The target is a DUF4326 domain-containing protein from Pseudonocardiaceae, and the sequence shown may be just one domain of it.

Target sequence: MIGWSQDELARLELLSAGEPVSVSMRAGVHPRLISWAKSNGLFVRIDRGTKWGNPFVLGRDGDRDTVIERYQHRLACEDSLLAALGELAGKALGCWCAPRRCHGDVLAGILHAGL

Starting binder, a 122-residue nanobody: QVQLQESGGGSVQAGGSLTLSCAASGYTPNIILEGWFRQAPGKENEGVAAIFLPNGGTTYADSVKGRFTISRDNAKDTVYLRMNSLKPEDTAIYYCASFTYSRRTGRANIYWGQGTQVTVSS

This is the structural model for those sequences.
Amino acid sequence: MIGWSQDELARLELLSAGEPVSVSMRAGVHPRLISWAKSNGLFVRIDRGTKWGNPFVLGRDGDRDTVIERYQHRLACEDSLLAALGELAGKALGCWCAPRRCHGDVLAGILHAGL
Amino acid sequence: QVQLQESGGGSVQAGGSLTLSCAASGYTPNIILEGWFRQAPGKENEGVAAIFLPNGGTTYADSVKGRFTISRDNAKDTVYLRMNSLKPEDTAIYYCASFTYSRRTGRANIYWGQGTQVTVSS
């Protein structure tokens, strides 16, 4: 794993254990991890271009805690999203905000809590 | 397979209180989220409140915040909705739902109760 960051290696360990984890699509943050995940069919986007996106905008719709809480409520009350959560099992969840806390942590946390 | 049994519905005057219960049975260890939904005649199903089993976190629809409280007795696999300061617009069939997810298989499912009627008269 020449050239991989320690953060990328820690996230790879989770993915290799079958745990979903958020990964940043911002340039330079997780480039090797994302390339690896794509090559293994383990990459799924969760940004606003997908049904998984957080429609609540940081700043406009509240601070970070507020927009994440609103996302959590949306997810808990949208049975079609809940029924689809299996699509994210074991996947690298592409977002624009990691390693900062975001809606990706809500999704991963629910999936991690499964037995 | 999870089976859900709601109870506690009924008729009450505006300003009154009711507590709904939903007992889960079957293969309950995979339940990670439970919640209450409601449907009034001619209206879409609305999510009312939910509780995340791993951390006990709760969430509420804006229309019920401060009036309704969700809680769970994990030993009994039973979720509760305490409804205070009830209004006529709270009149609906209330359904509990359990969301299951298996990390081993990656399978997610939603199980629904049969519903319990809540009627709030002015």
């Amino acid at each position: 794993m020449i050239g991989w960051s320690q953060d990328e290696l820690a996230r790879l360990e989770l993915l290799s254990a079958g745990e979903p984890v958020s990964v940043s699509m911002r340039a330079g943050v997780h480039p090797r991890l994302i390339s690896w995940a794509k090559s293994n069919g383990l990459f799924v986007r969760i940004d606003r271009g997908t049904k998984w996106g957080n429609p609540f905008v940081l700043g406009r719709d509240g601070d970070r805690d507020t927009v994440i809480e609103r996302y959590q409520h949306r997810l808990a009350c949208e049975d079609s999203l809940l029924a689809a959560l299996g699509e994210l099992a074991g996947k690298a969840l592409g977002c624009w905000c990691a390693p900062r806390r975001c809606h990706g942590d809500v999704l991963a946390g629910i999936l991690h809590a499964g037995l | 397979q999870v089976q859900l049994q709601e109870s506690g519905g009924g008729s009450v005057q505006a300003g009154g209180s009711l507590t709904l219960s939903c007992a889960a049975s079957g293969y309950t260890p995979n339940i990670i989220l439970e919640g209450w939904f409601r449907q009034a005649p001619g209206k879409e199903n609305e999510g009312v409140a939910a509780i995340f089993l791993p951390n006990g976190g709760t969430t509420y629809a804006d229309s019920v915040k401060g009036r309704f409280t969700i809680s769970r007795d994990n030993a009994k696999d039973t979720v509760y909705l305490r409804m205070n300061s009830l209004k006529p617009e709270d009149t609906a069939i209330y359904y509990c739902a359990s969301f299951t997810y298996s990390r081993r298989t990656g399978r997610a499912n939603i199980y629904w109760g049969q519903g319990t009627q809540v009627t709030v008269s002015s």

The site is largely helical. It includes the target's polar E69, Q72 and H73, its acidic D79 near L82 and L85, and a mostly nonpolar stretch from V106 to the terminal L115, with E19 nearby. Numbering runs sequentially along each chain, without an antibody scheme, and every substitution is in the binder. All structures and outcomes here are predictions, with no experimental measurements behind them.

## Design 1

Problem: Does Y101->H in CDR3 make the nanobody bind better?

Solution: No, it is predicted to bind worse. Binder Y101 rests against target L111, whereas the histidine variant has no reliable pose. A smaller, more polar ring may cover that leucine less well.

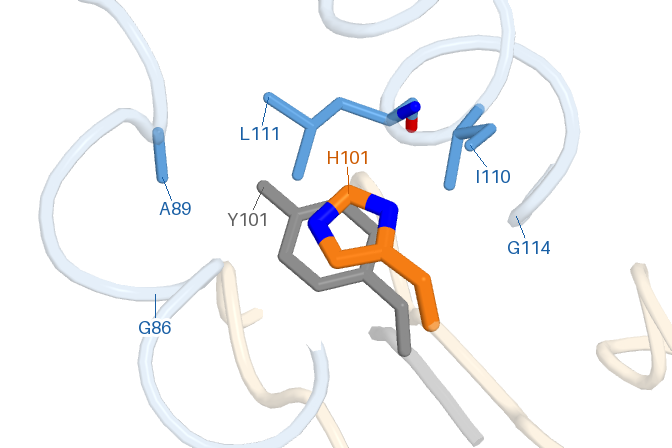
Y101->H, with the old side chain gray, the new one orange and target residues, including I110 and L111, blue. Each close-up shows one of several predicted models, with close polar atoms joined by dashes; some don't hold up in repeat predictions, and the text doesn't count them.

## Design 2

Problem: Does F52->L in CDR2 tend to improve or spoil binding?

Solution: It tends to spoil predicted binding. Binder F52 lies against target Q72 and I110, and the variant cannot be placed with confidence. Leucine is also hydrophobic but may lack the breadth this surface needs.

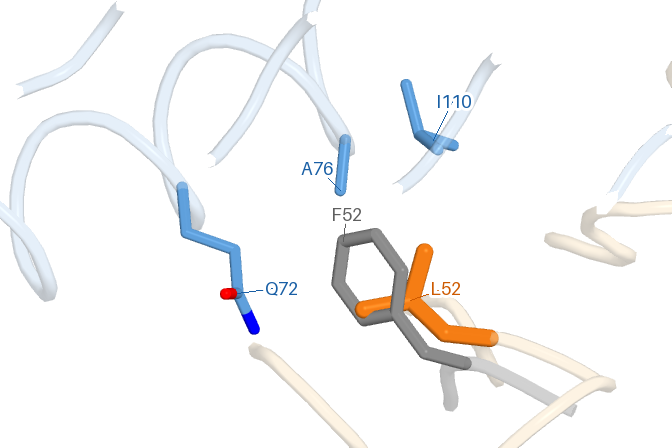
F52->L beside target Q72, A76 and I110.

## Design 3

Problem: Could P29->Y, T59->N, Y101->M and R103->T together cost the binder some grip?

Solution: Yes, the modelled grip loosens. Binder P29 only grazes the target, but T59 hydrogen-bonds to target H73, Y101 meets target L111, and R103 forms a salt bridge with target E19. Threonine cannot supply that charge, though without a dependable pose the blame stays shared.

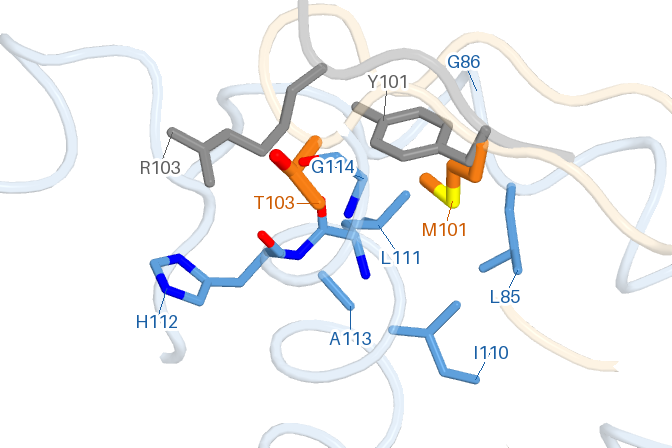
Y101->M and R103->T laid onto the earlier pose, near target L111, H112 and G114.

## Design 4

Problem: Do N30->T and Y101->N strengthen binding?

Solution: No, computed binding goes down. Binder N30 only brushes target L115, while Y101 covers target L111, and the variant finds no convincing placement. Losing the tyrosine ring is a plausible cause, given design 1.

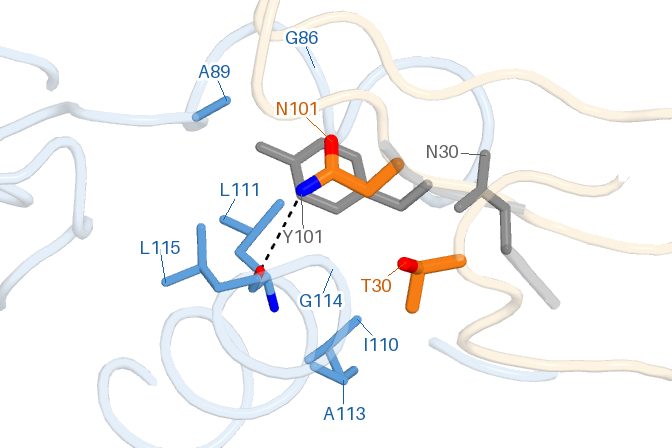
N30->T and Y101->N near target L111, G114 and L115.

## Design 5

Problem: Is G57->S in CDR2 likely to help or harm binding?

Solution: It is predicted to help. Glycine makes no lasting contact, whereas serine just reaches target Q72, and binder Y101 gains contact with target G114. A small hydroxyl side chain may suit the glutamine's amide, although so light a touch explains little. This becomes the current lead.

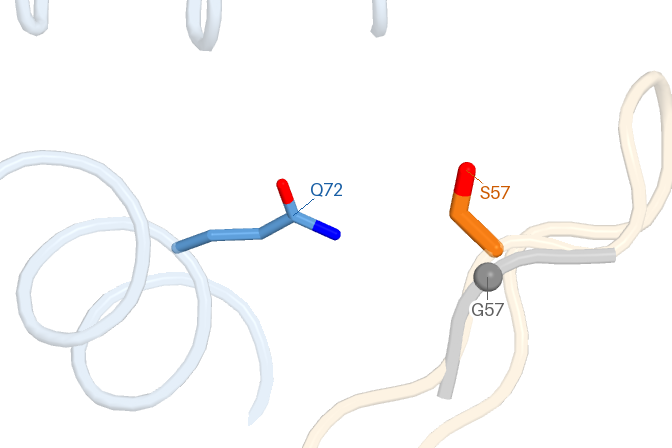
G57->S beside target Q72.

## Design 6

Problem: Could I110->R in the binder's CDR3 loosen its grip?

Solution: No, the predicted grip tightens greatly. Isoleucine sits against target D79 and L82, offering the acid no partner. Arginine forms a salt bridge with target D79 and a hydrogen bond to the backbone of target A76, which probably drive the gain. The pose shifts, and target H73 now bonds to the backbone of binder G47 in place of its earlier bond to binder T59. The current lead now carries S57 and R110.

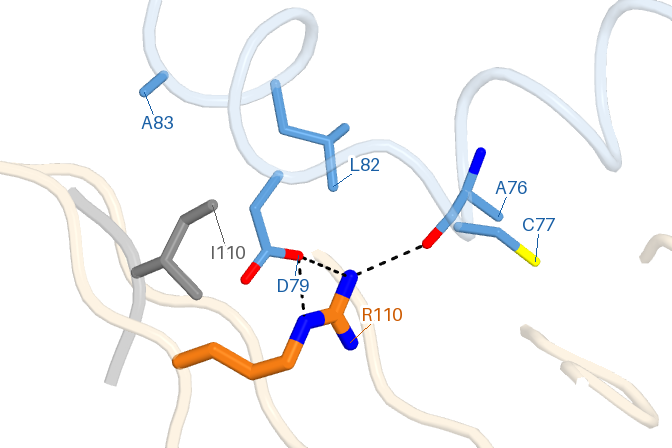
Binder I110->R among target A76, D79 and L82.

## Design 7

Problem: Do S57->D and T59->W in CDR2 make a better binder?

Solution: No, predicted binding is far worse. In the current lead, S57 hydrogen-bonds to target Q72 and T59 to the backbone of target H73. The variant has no trustworthy pose. Added charge, added bulk or both may disrupt these close polar contacts.

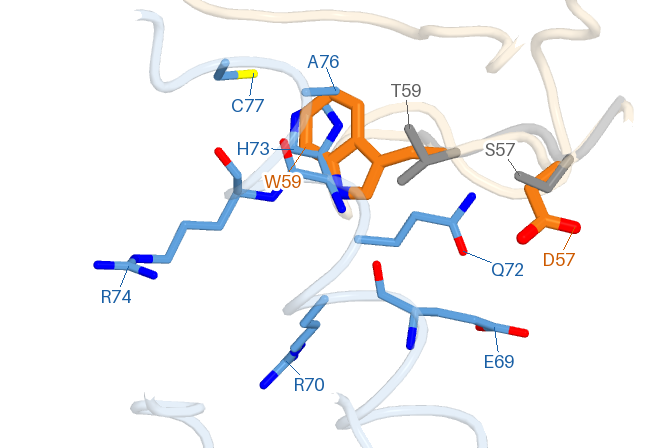
S57->D and T59->W overlaid on the earlier pose, near target E69, Q72 and H73.

## Design 8

Problem: Does P29->L in CDR1 improve or spoil binding?

Solution: It spoils computed binding. Proline has no steady partner, and leucine only skims target L115. Binder I32 moves from target L115 to target I110 and A113, while binder F52 loses target L75. These trades do not clearly explain the decline.

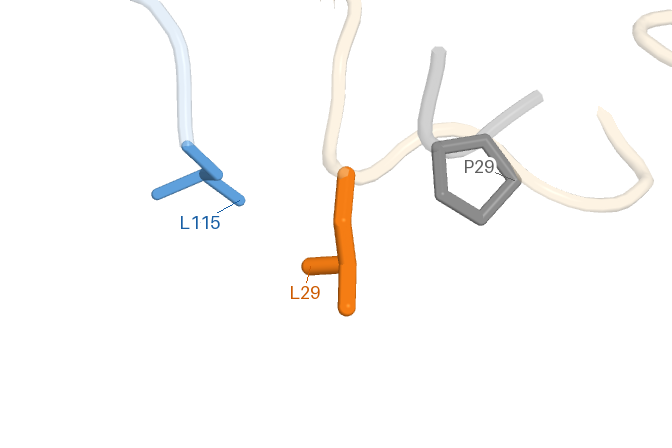
P29->L beside target L115.

## Design 9

Problem: Might I32->S in CDR1 and A108->D in CDR3 weaken the hold?

Solution: Yes, the modelled hold weakens sharply. Binder position 32 exchanges target L115 for target I110, while position 108 stays against target A83. Serine offers less hydrophobic surface, and aspartate puts a charge against a nonpolar residue, so either could be costly.

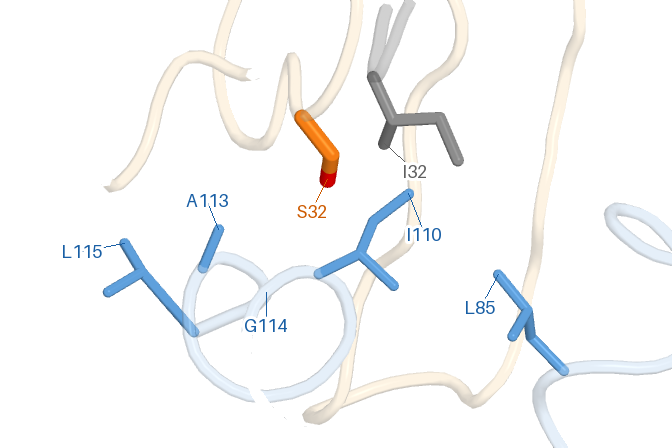
I32->S near target I110, A113 and L115.

## Design 10

Problem: Does binding go up with S57->E and T58->S in CDR2?

Solution: No, it is expected to fall steeply. Glutamate loses serine's hydrogen bond to target Q72, while binder position 58 stays peripheral, brushing target E69 instead of Q72. A long acidic side chain may fit poorly here, though neither substitution is tested alone.

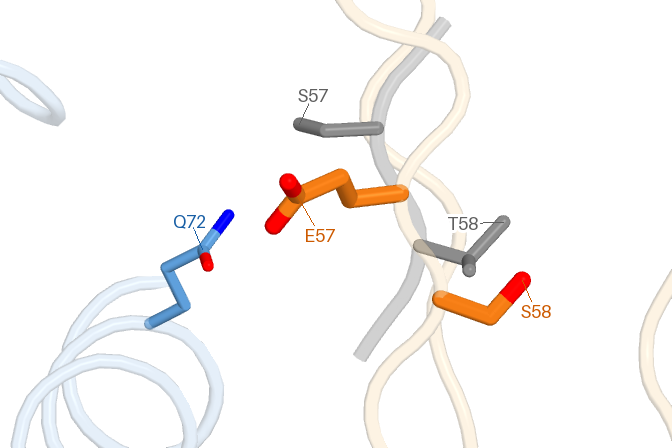
S57->E and T58->S beside target Q72.

## Design 11

Problem: Do N55->L, T59->S, F99->R and R103->F tend to help or hurt?

Solution: They hurt predicted binding badly, and no reliable pose emerges. In the current lead, N55 is marginal, T59 meets target Q72 and H73, F99 lies on target D79, L82 and A83, and R103 bonds to the backbone of target L115. Nonpolar packing and hydrogen bonding may both suffer, but the causes cannot be separated.

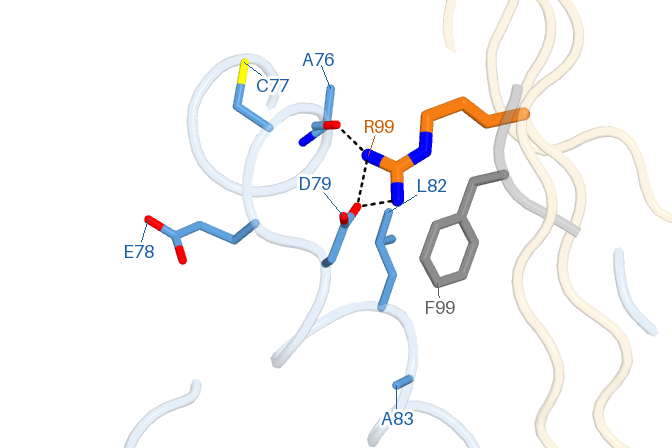
F99->R near target D79, L82 and A83.

## Design 12

Problem: Could R103->K in CDR3 cost some grip?

Solution: Yes, the computed grip loosens. Arginine bonds to the backbone of target L115, while lysine bonds to that of target H112 and forms a salt bridge with target E19. Those contacts look favorable and do not explain the loss. Elsewhere, binder K65 approaches the like-charged target R70, which may contribute.

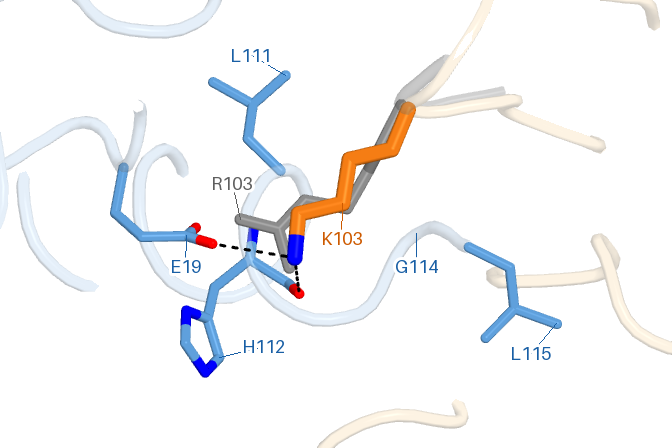
R103->K near target E19, H112 and L115, with the old binder laid onto the new pose.

## Design 13

Problem: Do R103->V and R110->K in CDR3 make binding stronger?

Solution: No, it is predicted to be much weaker, and the variant's placement is uncertain. Valine's side chain cannot replace arginine's hydrogen bond to target L115. Lysine keeps its positive charge but may not engage target D79 and A76 at once, as arginine's broad tip does. Either change could matter.

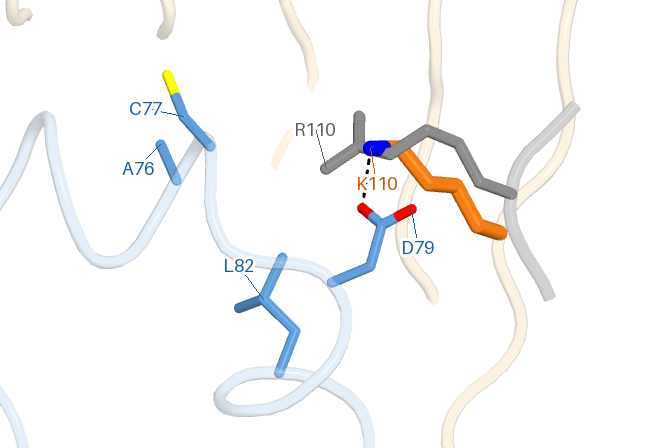
R110->K beside target A76 and D79.

## Design 14

Problem: Does combining P29->L, L33->I, R103->K and A108->S improve or spoil binding?

Solution: It improves modelled binding. In a shifted pose, binder K103 pairs with target E19 and bonds to the backbones of target H112 and L115. Binder I33 keeps target A76 but gives up L82, while L29 grazes target L115 and S108 only brushes target L82 and A83.

P29->L and R103->K each fare worse alone, so the gain presumably comes from the other substitutions or from the combination. All four pass into the current lead.

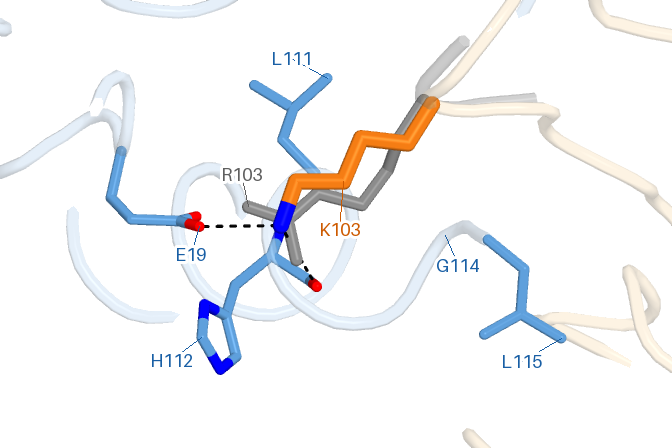
R103->K with target E19, H112 and L115, the old binder superimposed on the new pose.

## Design 15

Problem: Could F52->L loosen the grip of the current lead?

Solution: Yes, the predicted grip slackens. Leucine keeps target Q72 and I110 but no longer reaches target A76, and binder I32 loses target I110. This supports the idea that the broad ring bridges a surface leucine cannot span.

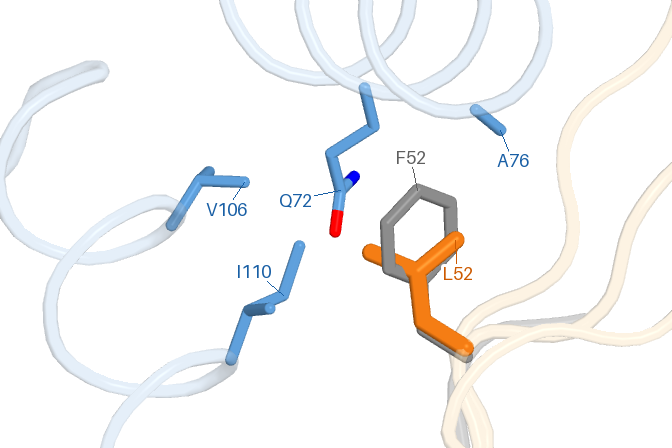
F52->L among target Q72, A76, V106 and I110.

## Design 16

Problem: Does T59->Q in CDR2 give better binding?

Solution: No, computed binding is far worse. Glutamine still lies against target E69, Q72 and H73, but the hydrogen bond to H73 disappears, as does the one from the backbone of binder G47. Threonine's short reach probably sets a spacing that the longer amide cannot match.

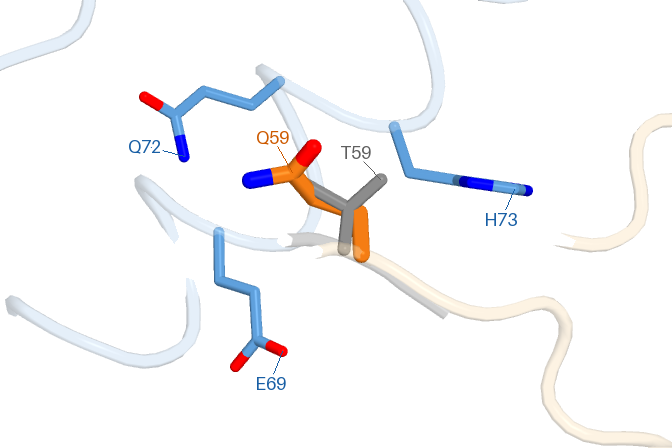
T59->Q beside target E69, Q72 and H73.

## Design 17

Problem: Are I32->V in CDR1 and P54->F in CDR2 likely to help or harm?

Solution: They help predicted binding. Valine keeps isoleucine's contacts with target I110 and A113. Where proline meets target A113, phenylalanine spreads over target V106, G109 and I110. Binder F52 also gains target V106, and binder N30 bonds to the backbone of target L115. Wider hydrophobic coverage is a plausible reason, though neither substitution is isolated. Both join the current lead.

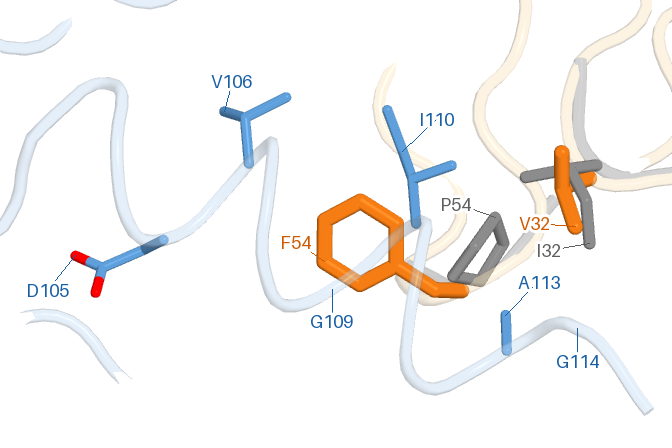
I32->V and P54->F near target V106, G109, I110 and A113.

## Design 18

Problem: With F54 in place, could F52->L cost any grip?

Solution: Yes, the modelled grip loosens. Leucine retains target Q72 and I110 but loses target A76 and V106. The nearby ring at binder position 54 apparently cannot make up for that coverage.

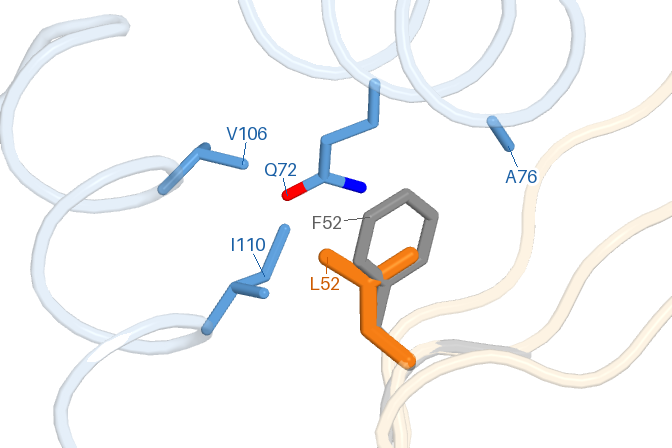
F52->L facing target Q72, A76, V106 and I110.

## Design 19

Problem: Do F54->R and K103->L make the nanobody bind better?

Solution: No, it is expected to bind worse. Arginine trades the ring's packing on target V106, G109 and I110 for a bond to the backbone of target H112. Leucine touches target L111 and A113 but loses lysine's hydrogen bonds and its salt bridge with target E19. Each position seems to receive less suitable chemistry, though their shares are unknown.

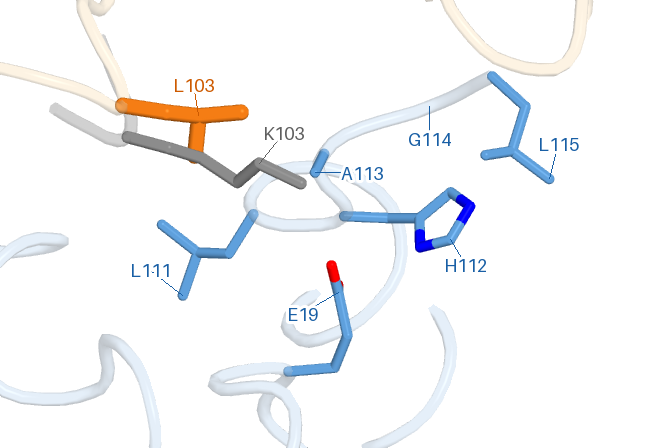
K103->L near target E19, L111, H112 and A113.

## What this target wants

Design 17 is the best overall and is predicted to bind far better than the start. It carries P29->L, I32->V, L33->I, P54->F, G57->S, R103->K, A108->S and I110->R.

Final sequence: QVQLQESGGGSVQAGGSLTLSCAASGYTLNIVIEGWFRQAPGKENEGVAAIFLFNGSTTYADSVKGRFTISRDNAKDTVYLRMNSLKPEDTAIYYCASFTYSKRTGRSNRYWGQGTQVTVSS

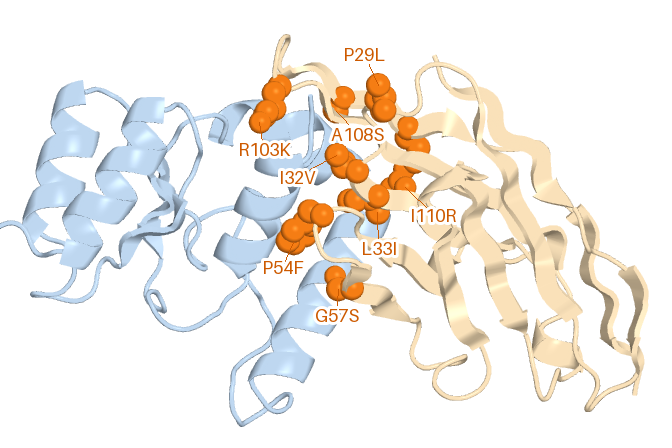
The final complex, with the target pale blue, the binder pale orange and side chains changed from the start as orange spheres.

The predictions favor positive charges facing the target's acids. The clearest case is arginine at binder position 110, which engages target D79 and the backbone of A76. A basic residue at binder position 103 can reach target E19 and the end of the target chain, although lysine succeeds only alongside other substitutions.

They also favor aromatic rings over the nonpolar surfaces: binder F52 and F54 around target V106 and I110, F99 on target L82 and L85, and Y101 on target L111, supported by a branched hydrophobic residue at binder position 32. Beside target Q72 and H73, they prefer the small hydroxyl side chains of binder S57 and T59.

The changes to avoid, by these predictions, are shrinking binder F52 to leucine, replacing Y101 and lengthening T59. Acids at binder positions 57 and 108, serine at 32 and uncharged residues at 103 also look unfavorable, though that evidence comes only from combined substitutions.